The site on the KorC repressor protein of Halopseudomonas xinjiangensis posed a problem of mixed chemistry. Formed mostly of loops, it set bulky tryptophans and aliphatic side chains beside threonine hydroxyls, an aspartate and exposed backbone, so a binder had to cover greasy surface without stranding polar groups. The binder was a nanobody (VHH). All structures and binding outcomes described here were predicted from models of the complex, and none was measured.

Target sequence: MEIPPPYTPKQAYVPTVSLLPYDGGWQAPDREAVRAVLTKAKLDPRLASDFLGVSRKEVNRWTTGEGDVPFACWALLCWRAGVGFTEVWW

Starting nanobody: EVQLVESGGGLVRAGGSLRLSCAASLRSSDIMILEAGWFRQDPGKEREFVAAITMKSDRTSYPDSVKGRFTISKDNARNAVYLQMNNLKPEDTAVYYCAVKVYDKYYDSIIDYWGQGTQVTVSS

Co-folded model of the target and the binder:
């Protein structure tokens, strides 16, 4: 007797809530998602700082969880990594 | 996991007003309503966007066909959404549907829920 597949735990390294428009309920991703998207975008902290126009220290705070990535920076990182954003009705 | 119940439809003369209500029942704390809206549909035609409101910032959106006549609003305490329709015209006749877009944290997914619809008829 086969048991149905268990309810799939969240394995997306990019939470769907972080792909919402800022005004549409956006929540910043955790450090694991930031690290994963940076890897997918082929950016180390120096390259990310150049791409985003922020300090390397700022990028490092996001990757360690000491601070949340701002929405605009996250949107650019997701765009660079080929991660799509959720459509809205408005 | 979300049930929507619309009310307030009916028959009204041109130039009149109606207020539609939509009550949302959430069956899980893992569900967050992101935005709510109203859509309408004539028989044999595609469903038309009428109004939307974001839950975070209360920003509203309307197509030109209803702008200035219709107003969407919400009551977070009651999980309710309203559509005030003023200066109604015969071309506003349609079945009106309430809809919500939710984030389900348990499934990490965005899901749309729709009501059953309420008839609005505007007579000349």
């Amino acid at each position: 007797m086969e048991i149905p597949p268990p309810y799939t735990p969240k394995q997306a390294y990019v939470p769907t809530v972080s792909l919402l428009p800022y005004d549409g309920g956006w929540q910043a991703p955790d450090r694991e998602a930031v690290r994963a998207v940076l890897t997918k975008a082929k950016l180390d902290p120096r390259l990310a700082s150049d791409f985003l126009g922020v300090s390397r220290k700022e990028v490092n705070r996001w990757t360690t969880g000491e601070g949340d990535v701002p929405f605009a920076c996250w949107a650019l990182l997701c765009w660079r990594a080929g991660v799509g954003f959720t459509e809205v009705w408005w | 996991e979300v049930q929507l119940v619309e009310s307030g439809g009916g028959l009204v003369r041109a130039g009149g007003s109606l207020r539609l209500s939509c009550a949302a029942s959430l069956r899980s704390s893992d569900i967050m309503i992101l935005e709510a809206g109203w859509f309408r549909q004539d028989p044999g035609k595609e469903r038309e966007f009428v109004a939307a409101i974001t839950m975070k910032s209360d920003r509203t959106s309307y197509p030109d066909s209803v702008k200035g006549r219709f107003t969407i609003s919400k009551d977070n305490a009651r999980n309710a959404v309203y559509l005030q329709m003023n200066n109604l015209k015969p071309e506003d006749t349609a079945v009106y549907y309430c809809a919500v877009k939710v984030y389900d944290k348990y499934y990490d997914s965005i899901i749309d829920y729709w009501g059953q619809g309420t008839q609005v008829t505007v007579s000349s």

Residues are numbered sequentially along each chain, with no antibody scheme. Each mutant was made from the best design so far and compared with it, and all replacements were in the binder.

The first mutant was Asp108Glu, in CDR3. Asp108 lay against the target's Pro15 and Thr16 and hydrogen-bonded with both the backbone and side chain of Thr16. In the presence of Asp108Glu, predicted binding appeared diminished. The model could not place this mutant reliably. Glutamate keeps the charge but adds a methylene, which probably carried the carboxylate past its partners.

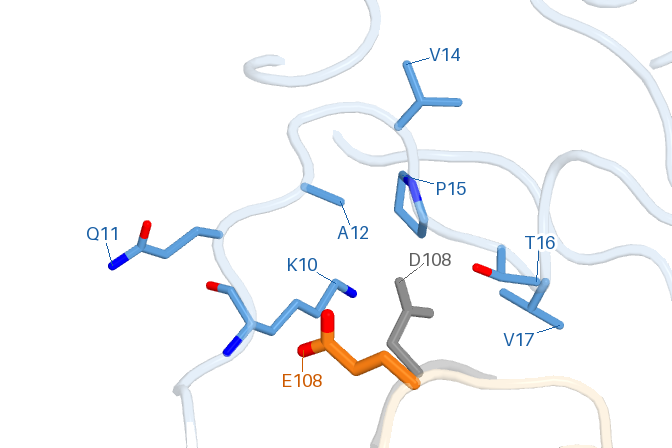
Asp108Glu near target Pro15, Thr16 and Val17, with the old side chain in gray, the new one in orange and target residues in blue. Throughout, dashed lines are the polar contacts of just the one model drawn; some don't hold up in repeat predictions, and the text doesn't count them.

Tyr106Asn changed a CDR3 residue that had no consistent contact with the target. Checked in silico, it looked like a wash. Asparagine made no lasting contact either, suggesting that the ring was dispensable, and Tyr106 stayed.

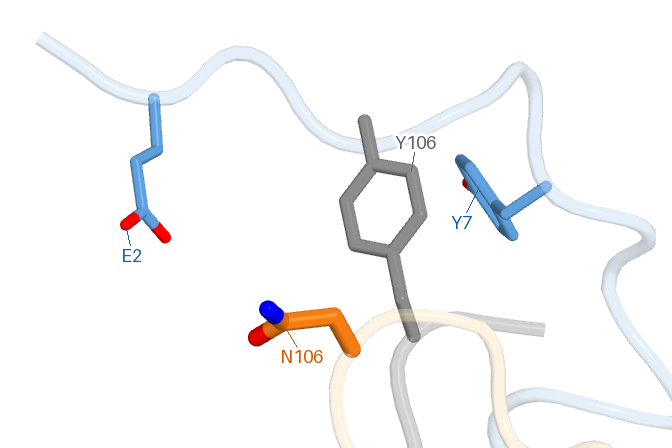
Tyr106Asn with target Glu2 and Tyr7.

Ala36Trp, in CDR1, enlarged a residue that only grazed the target's Trp89. Introduced into the binder, it gave an improved predicted affinity, and this mutant became the best design so far. The new tryptophan also just brushed Trp89, so the contacts did not explain the gain.

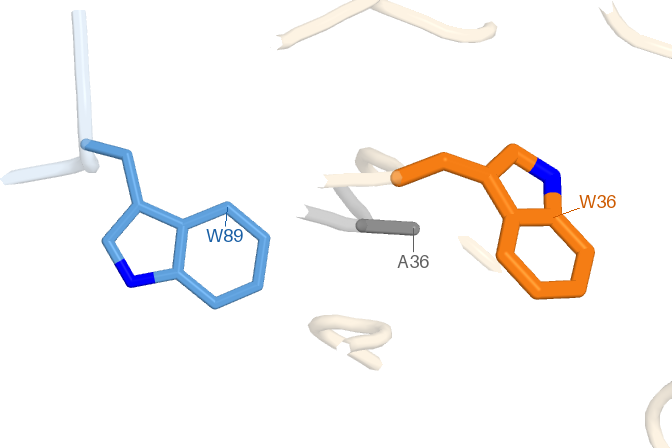
Ala36Trp with target Trp89.

Tyr106Trp put a larger ring at the CDR3 position where tyrosine had no regular target partner. For this variant, the computed strength of binding shrank sharply. No dependable binding geometry emerged. Since the smaller asparagine had been tolerated earlier, the bulk of the indole may have disturbed the loop.

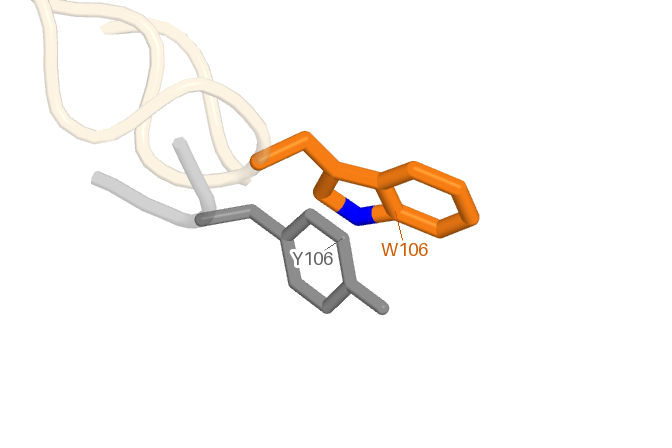
Tyr106Trp, with no target residue close enough to be drawn.

Gly37Pro replaced a CDR1 glycine in marginal contact with the target's Trp89. With proline present, modelled binding appeared diminished. The arrangement of the complex became uncertain. Proline adds a ring, restricts the backbone and removes an amide hydrogen, any of which could have upset a spot suited to glycine.

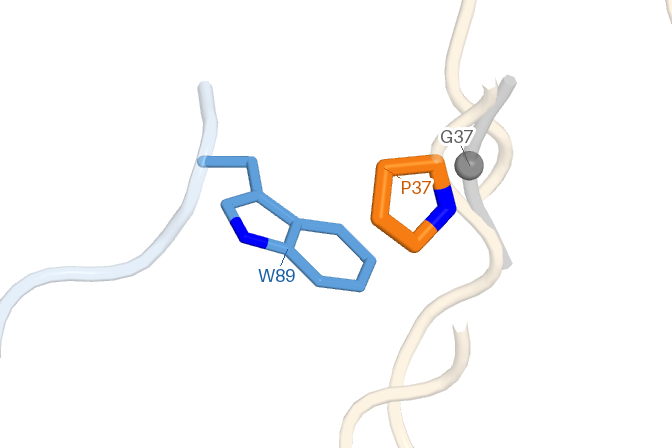
Gly37Pro with target Trp89.

Asp108Ala removed the CDR3 carboxylate that sat against the target's Pro15 and hydrogen-bonded to Thr16. In silico, it looked like a downgrade. Ala108 kept only the bond from its own backbone to Thr16, and the binder shifted, bringing its Ala52 against the target's Trp90. Taken with the glutamate result, this suggested that the position needed both the polar group of aspartate and its short reach.

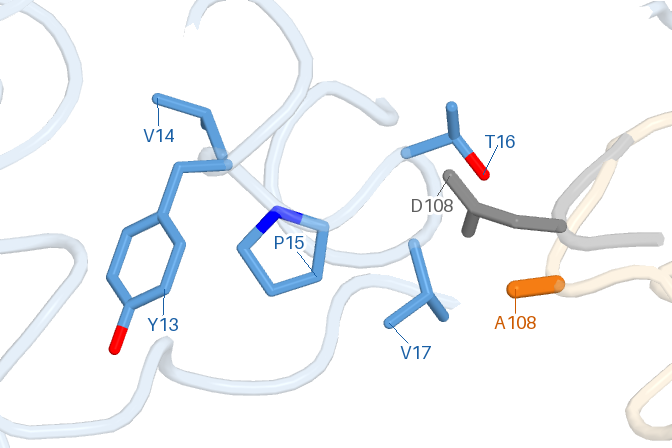
Asp108Ala with target Val14, Pro15, Thr16 and Val17.

Ile110Arg altered a CDR3 residue that now nestled among the target's Thr16, Leu20 and Thr86. Once introduced, it gave a severely compromised predicted affinity. The model found no convincing placement. A long, charged side chain was probably a poor occupant for a niche lined by leucine and threonines.

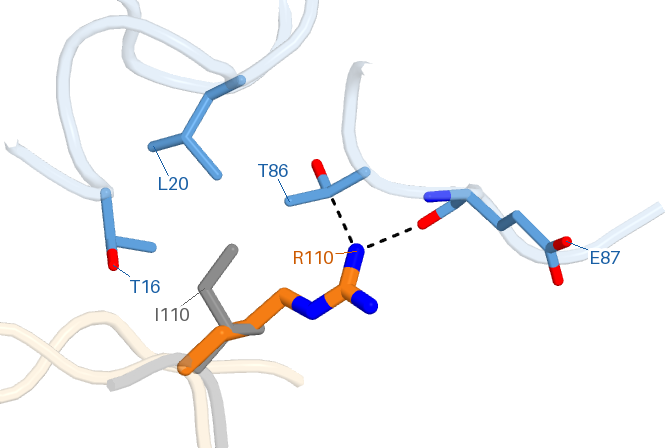
Ile110Arg with target Thr16, Leu20, Thr86 and Glu87.

Tyr103Ser took away a CDR3 ring that rested on the target's Thr16 and Val17. For the Tyr103Ser variant, the expected strength of binding fell steeply. The binder's position could no longer be trusted. Serine retains a hydroxyl but presumably could not cover these residues as the broad ring had.

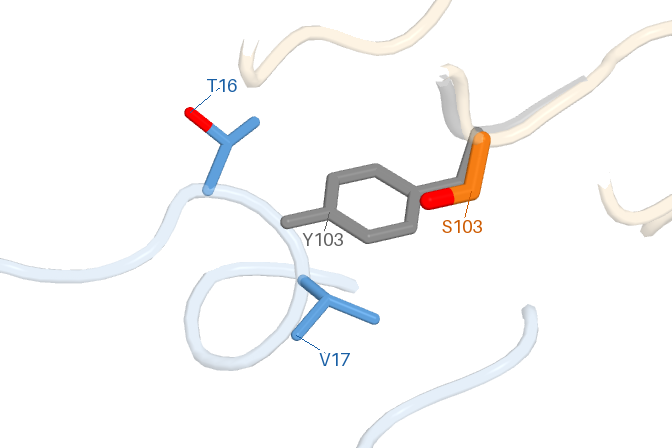
Tyr103Ser with target Thr16 and Val17.

Lys56Arg, in CDR2, exchanged a lysine that leaned on the target's Tyr22 and hydrogen-bonded to its backbone. In the presence of Lys56Arg, predicted binding appeared essentially unaffected. Arginine preserved those interactions and also bonded to the backbone of the target's Trp26. Either long, basic residue seemed to serve, perhaps because an extra bond in competition with water is worth little. Lys56 was retained.

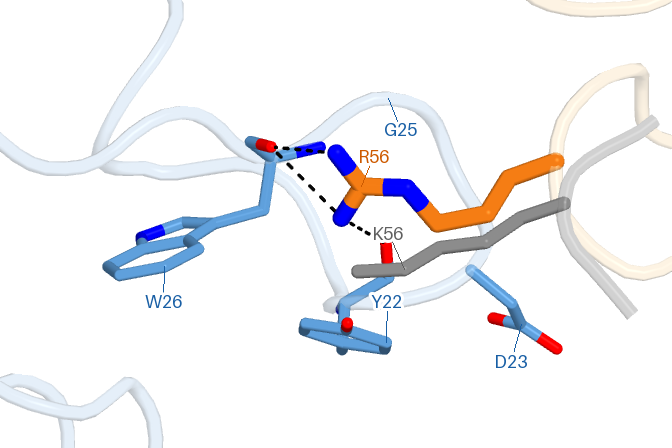
Lys56Arg with target Tyr22, Asp23, Gly25 and Trp26.

Ile110Asn put a neutral amide of similar size in place of the CDR3 isoleucine that touched the target's Thr16, Leu20 and Thr86. Checked in silico, it looked like a step down, though a smaller one than arginine. The resulting complex was poorly defined. Roughly matching the size was apparently insufficient without the hydrocarbon surface.

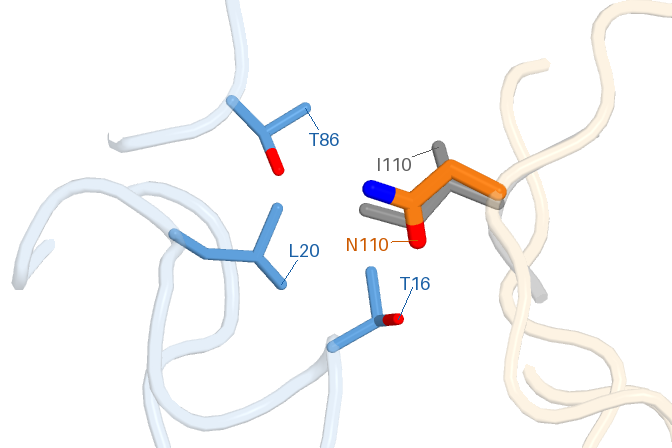
Ile110Asn with target Thr16, Leu20 and Thr86.

Ile110Phe offered the same target residues, Thr16, Leu20 and Thr86, an aromatic ring in place of isoleucine's branched chain. Introduced into the binder, it left the computed affinity badly compromised. No reliable docking was obtained. Phenylalanine is amply hydrophobic, so its larger, flatter shape was the likely difficulty.

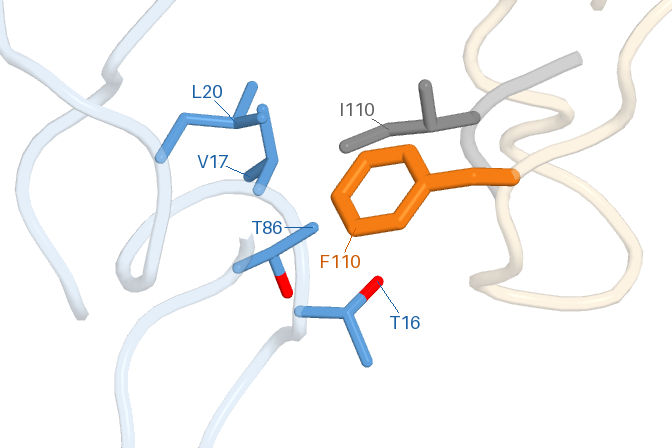
Ile110Phe with target Thr16, Val17, Leu20 and Thr86.

Tyr103Lys substituted a flexible, charged chain for the CDR3 ring lying over the target's Thr16 and Val17. For this mutant, the predicted strength of binding dropped greatly. The model did not settle on an orientation. Neither a short polar residue nor a long basic one had stood in for tyrosine, which pointed to the ring's packing surface as the useful feature.

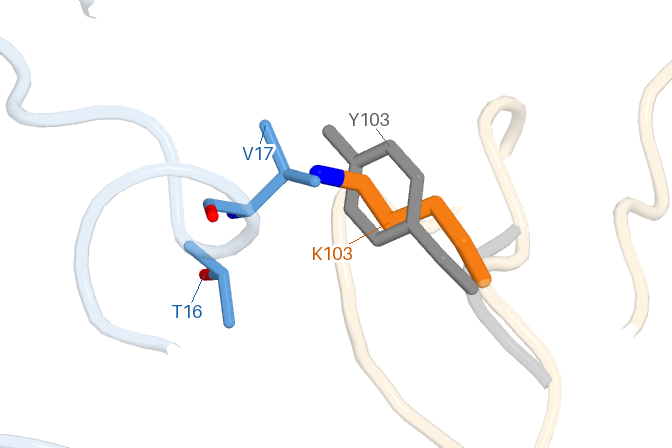
Tyr103Lys with target Thr16 and Val17.

Ile110Asp placed a carboxylate where the CDR3 isoleucine met the target's Thr16, Leu20 and Thr86. In its presence, modelled binding appeared greatly diminished. The fit to the target was again unresolved. Aspartate fared worse than the similarly shaped asparagine, consistent with a cost for burying charge on top of the lost hydrophobic contact.

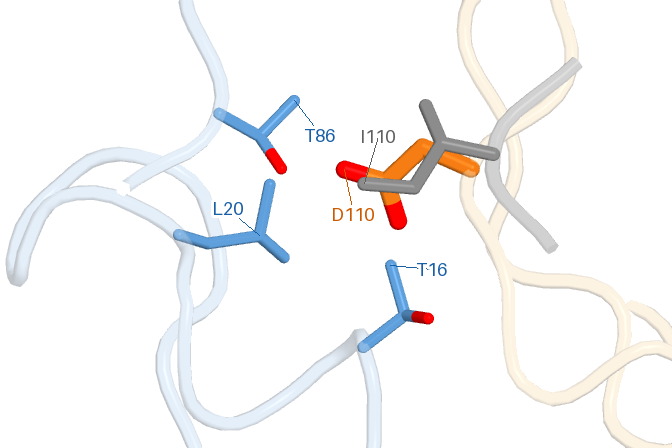
Ile110Asp with target Thr16, Leu20 and Thr86.

Ser57Asn changed a CDR2 serine that hydrogen-bonded to the target's Asp23. The in silico check indicated a downgrade. It yielded no trustworthy complex. Asparagine can also donate a hydrogen bond, but its longer side chain may not have fitted the spacing that suited a hydroxyl.

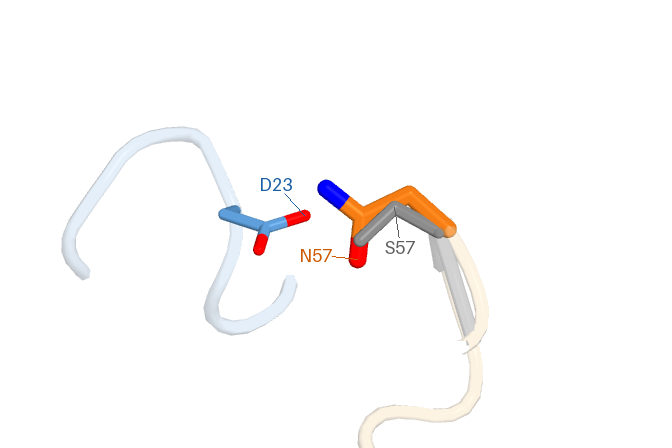
Ser57Asn with target Asp23.

Gly37Trp put the largest side chain on the CDR1 glycine that skimmed the target's Trp89. Introduced there, it gave a heavily compromised predicted affinity. The binder could not be positioned with any assurance. Together with the proline result, this suggested little room for a side chain, even though tryptophan had been favored next door at position 36.

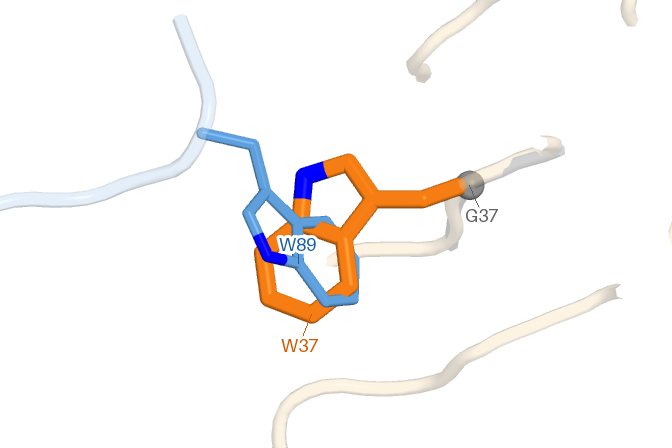
Gly37Trp with target Trp89.

Thr54Leu, in CDR2, replaced a threonine that by this stage made only glancing contact with the target's Asp23. For the Thr54Leu variant, the predicted strength of binding grew, and it became the best design so far. Leucine pressed against the target's Asp23, Val88 and Trp90, while the binder's Lys56 stopped packing against target Tyr22. The longer nonpolar chain probably filled space that threonine had left open.

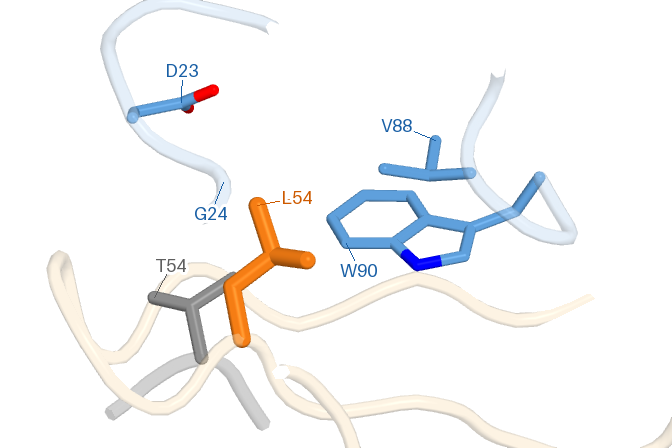
Thr54Leu with target Asp23, Gly24, Val88 and Trp90.

Glu35Asn shortened and neutralized a CDR1 residue that lay against the target's Trp89 and hydrogen-bonded to Trp90. In the presence of Glu35Asn, computed binding appeared enhanced, and the replacement was carried forward. Asn35 bonded to the backbone of the target's Val88 and rested on Trp90. The target's tryptophans also changed partners: binder Phe39, in the framework, switched from Trp89 to Trp90, Ala52 met Trp89, and Leu54 left Val88 and Trp90, now touching Trp89. Elsewhere, binder Met32 reached target Gly25. An amide can donate a hydrogen bond to a backbone carbonyl, as a carboxylate cannot, and this may have favored the new arrangement.

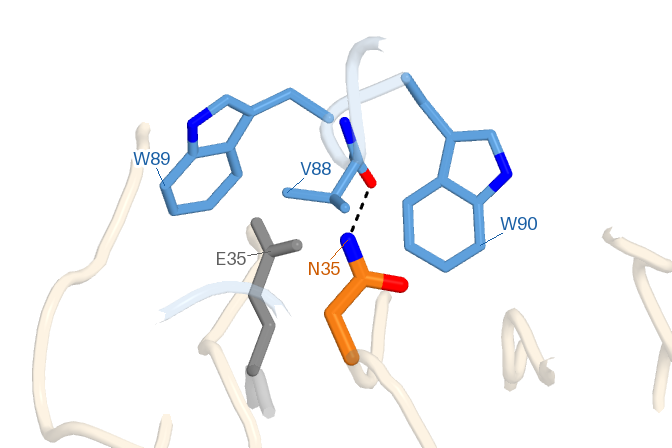
Glu35Asn with target Val88, Trp89 and Trp90.

Leu54Ile moved the branch point of the CDR2 side chain that contacted the target's Asp23 and Trp89. Checked in silico, it looked like a downgrade. Isoleucine kept Trp89 but lost Asp23, the binder's Ser57 lost its hydrogen bond to Asp23, and Met32 parted from target Gly25. New contacts, from binder Lys56 to the backbone of target Trp26 and from binder Ile110 to target Leu20, did not compensate. Isoleucine, like threonine, branches close to the backbone, so leucine's more distant branch probably suited the gap better.

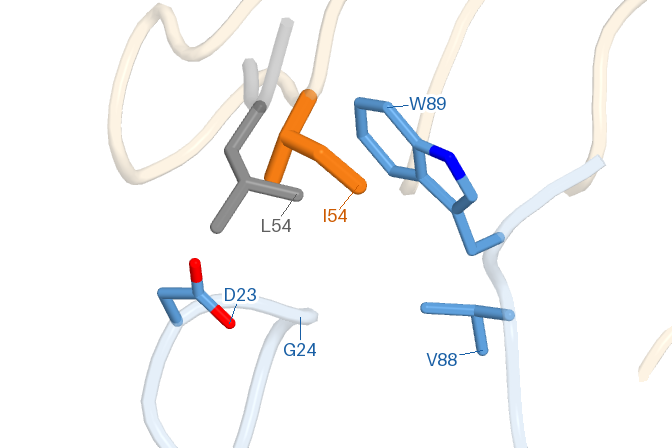
Leu54Ile with target Asp23, Gly24, Val88 and Trp89.

The best design overall carried Glu35Asn/Ala36Trp/Thr54Leu. It was predicted to bind far better than the starting nanobody, and its interface was modelled with confidence.

Final nanobody: EVQLVESGGGLVRAGGSLRLSCAASLRSSDIMILNWGWFRQDPGKEREFVAAILMKSDRTSYPDSVKGRFTISKDNARNAVYLQMNNLKPEDTAVYYCAVKVYDKYYDSIIDYWGQGTQVTVSS

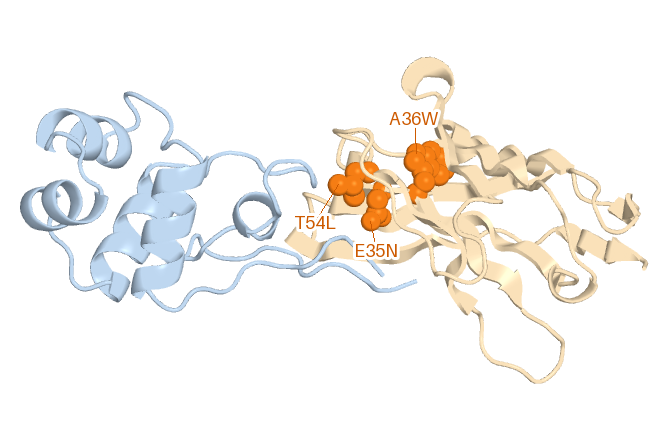
The whole final complex, with the target in pale blue, the binder in pale orange and the side chains that differ from the start as orange spheres.

Around the target's Pro15, Thr16, Val17 and Thr86, the predictions favored three CDR3 residues: a short aspartate at 108 for hydrogen bonding, an aromatic ring at 103 and a compact aliphatic isoleucine at 110. At the target's Asp23, they favored a small hydroxyl at binder position 57 and leucine at 54, which also reached Trp89. Binder Arg59 supplied a salt bridge to Asp23, though it was never varied, and either lysine or arginine served at 56. Along the target's Val88, Trp89 and Trp90, they favored a neutral amide at binder position 35 and glycine at 37, with tryptophan at 36 helping for reasons the contacts did not reveal. The changes they disfavored were lengthening or trimming Asp108, losing the ring at 103, charge, polarity or aromatic bulk at 110, early branching at 54, asparagine at 57, proline or tryptophan at 37, and tryptophan at 106.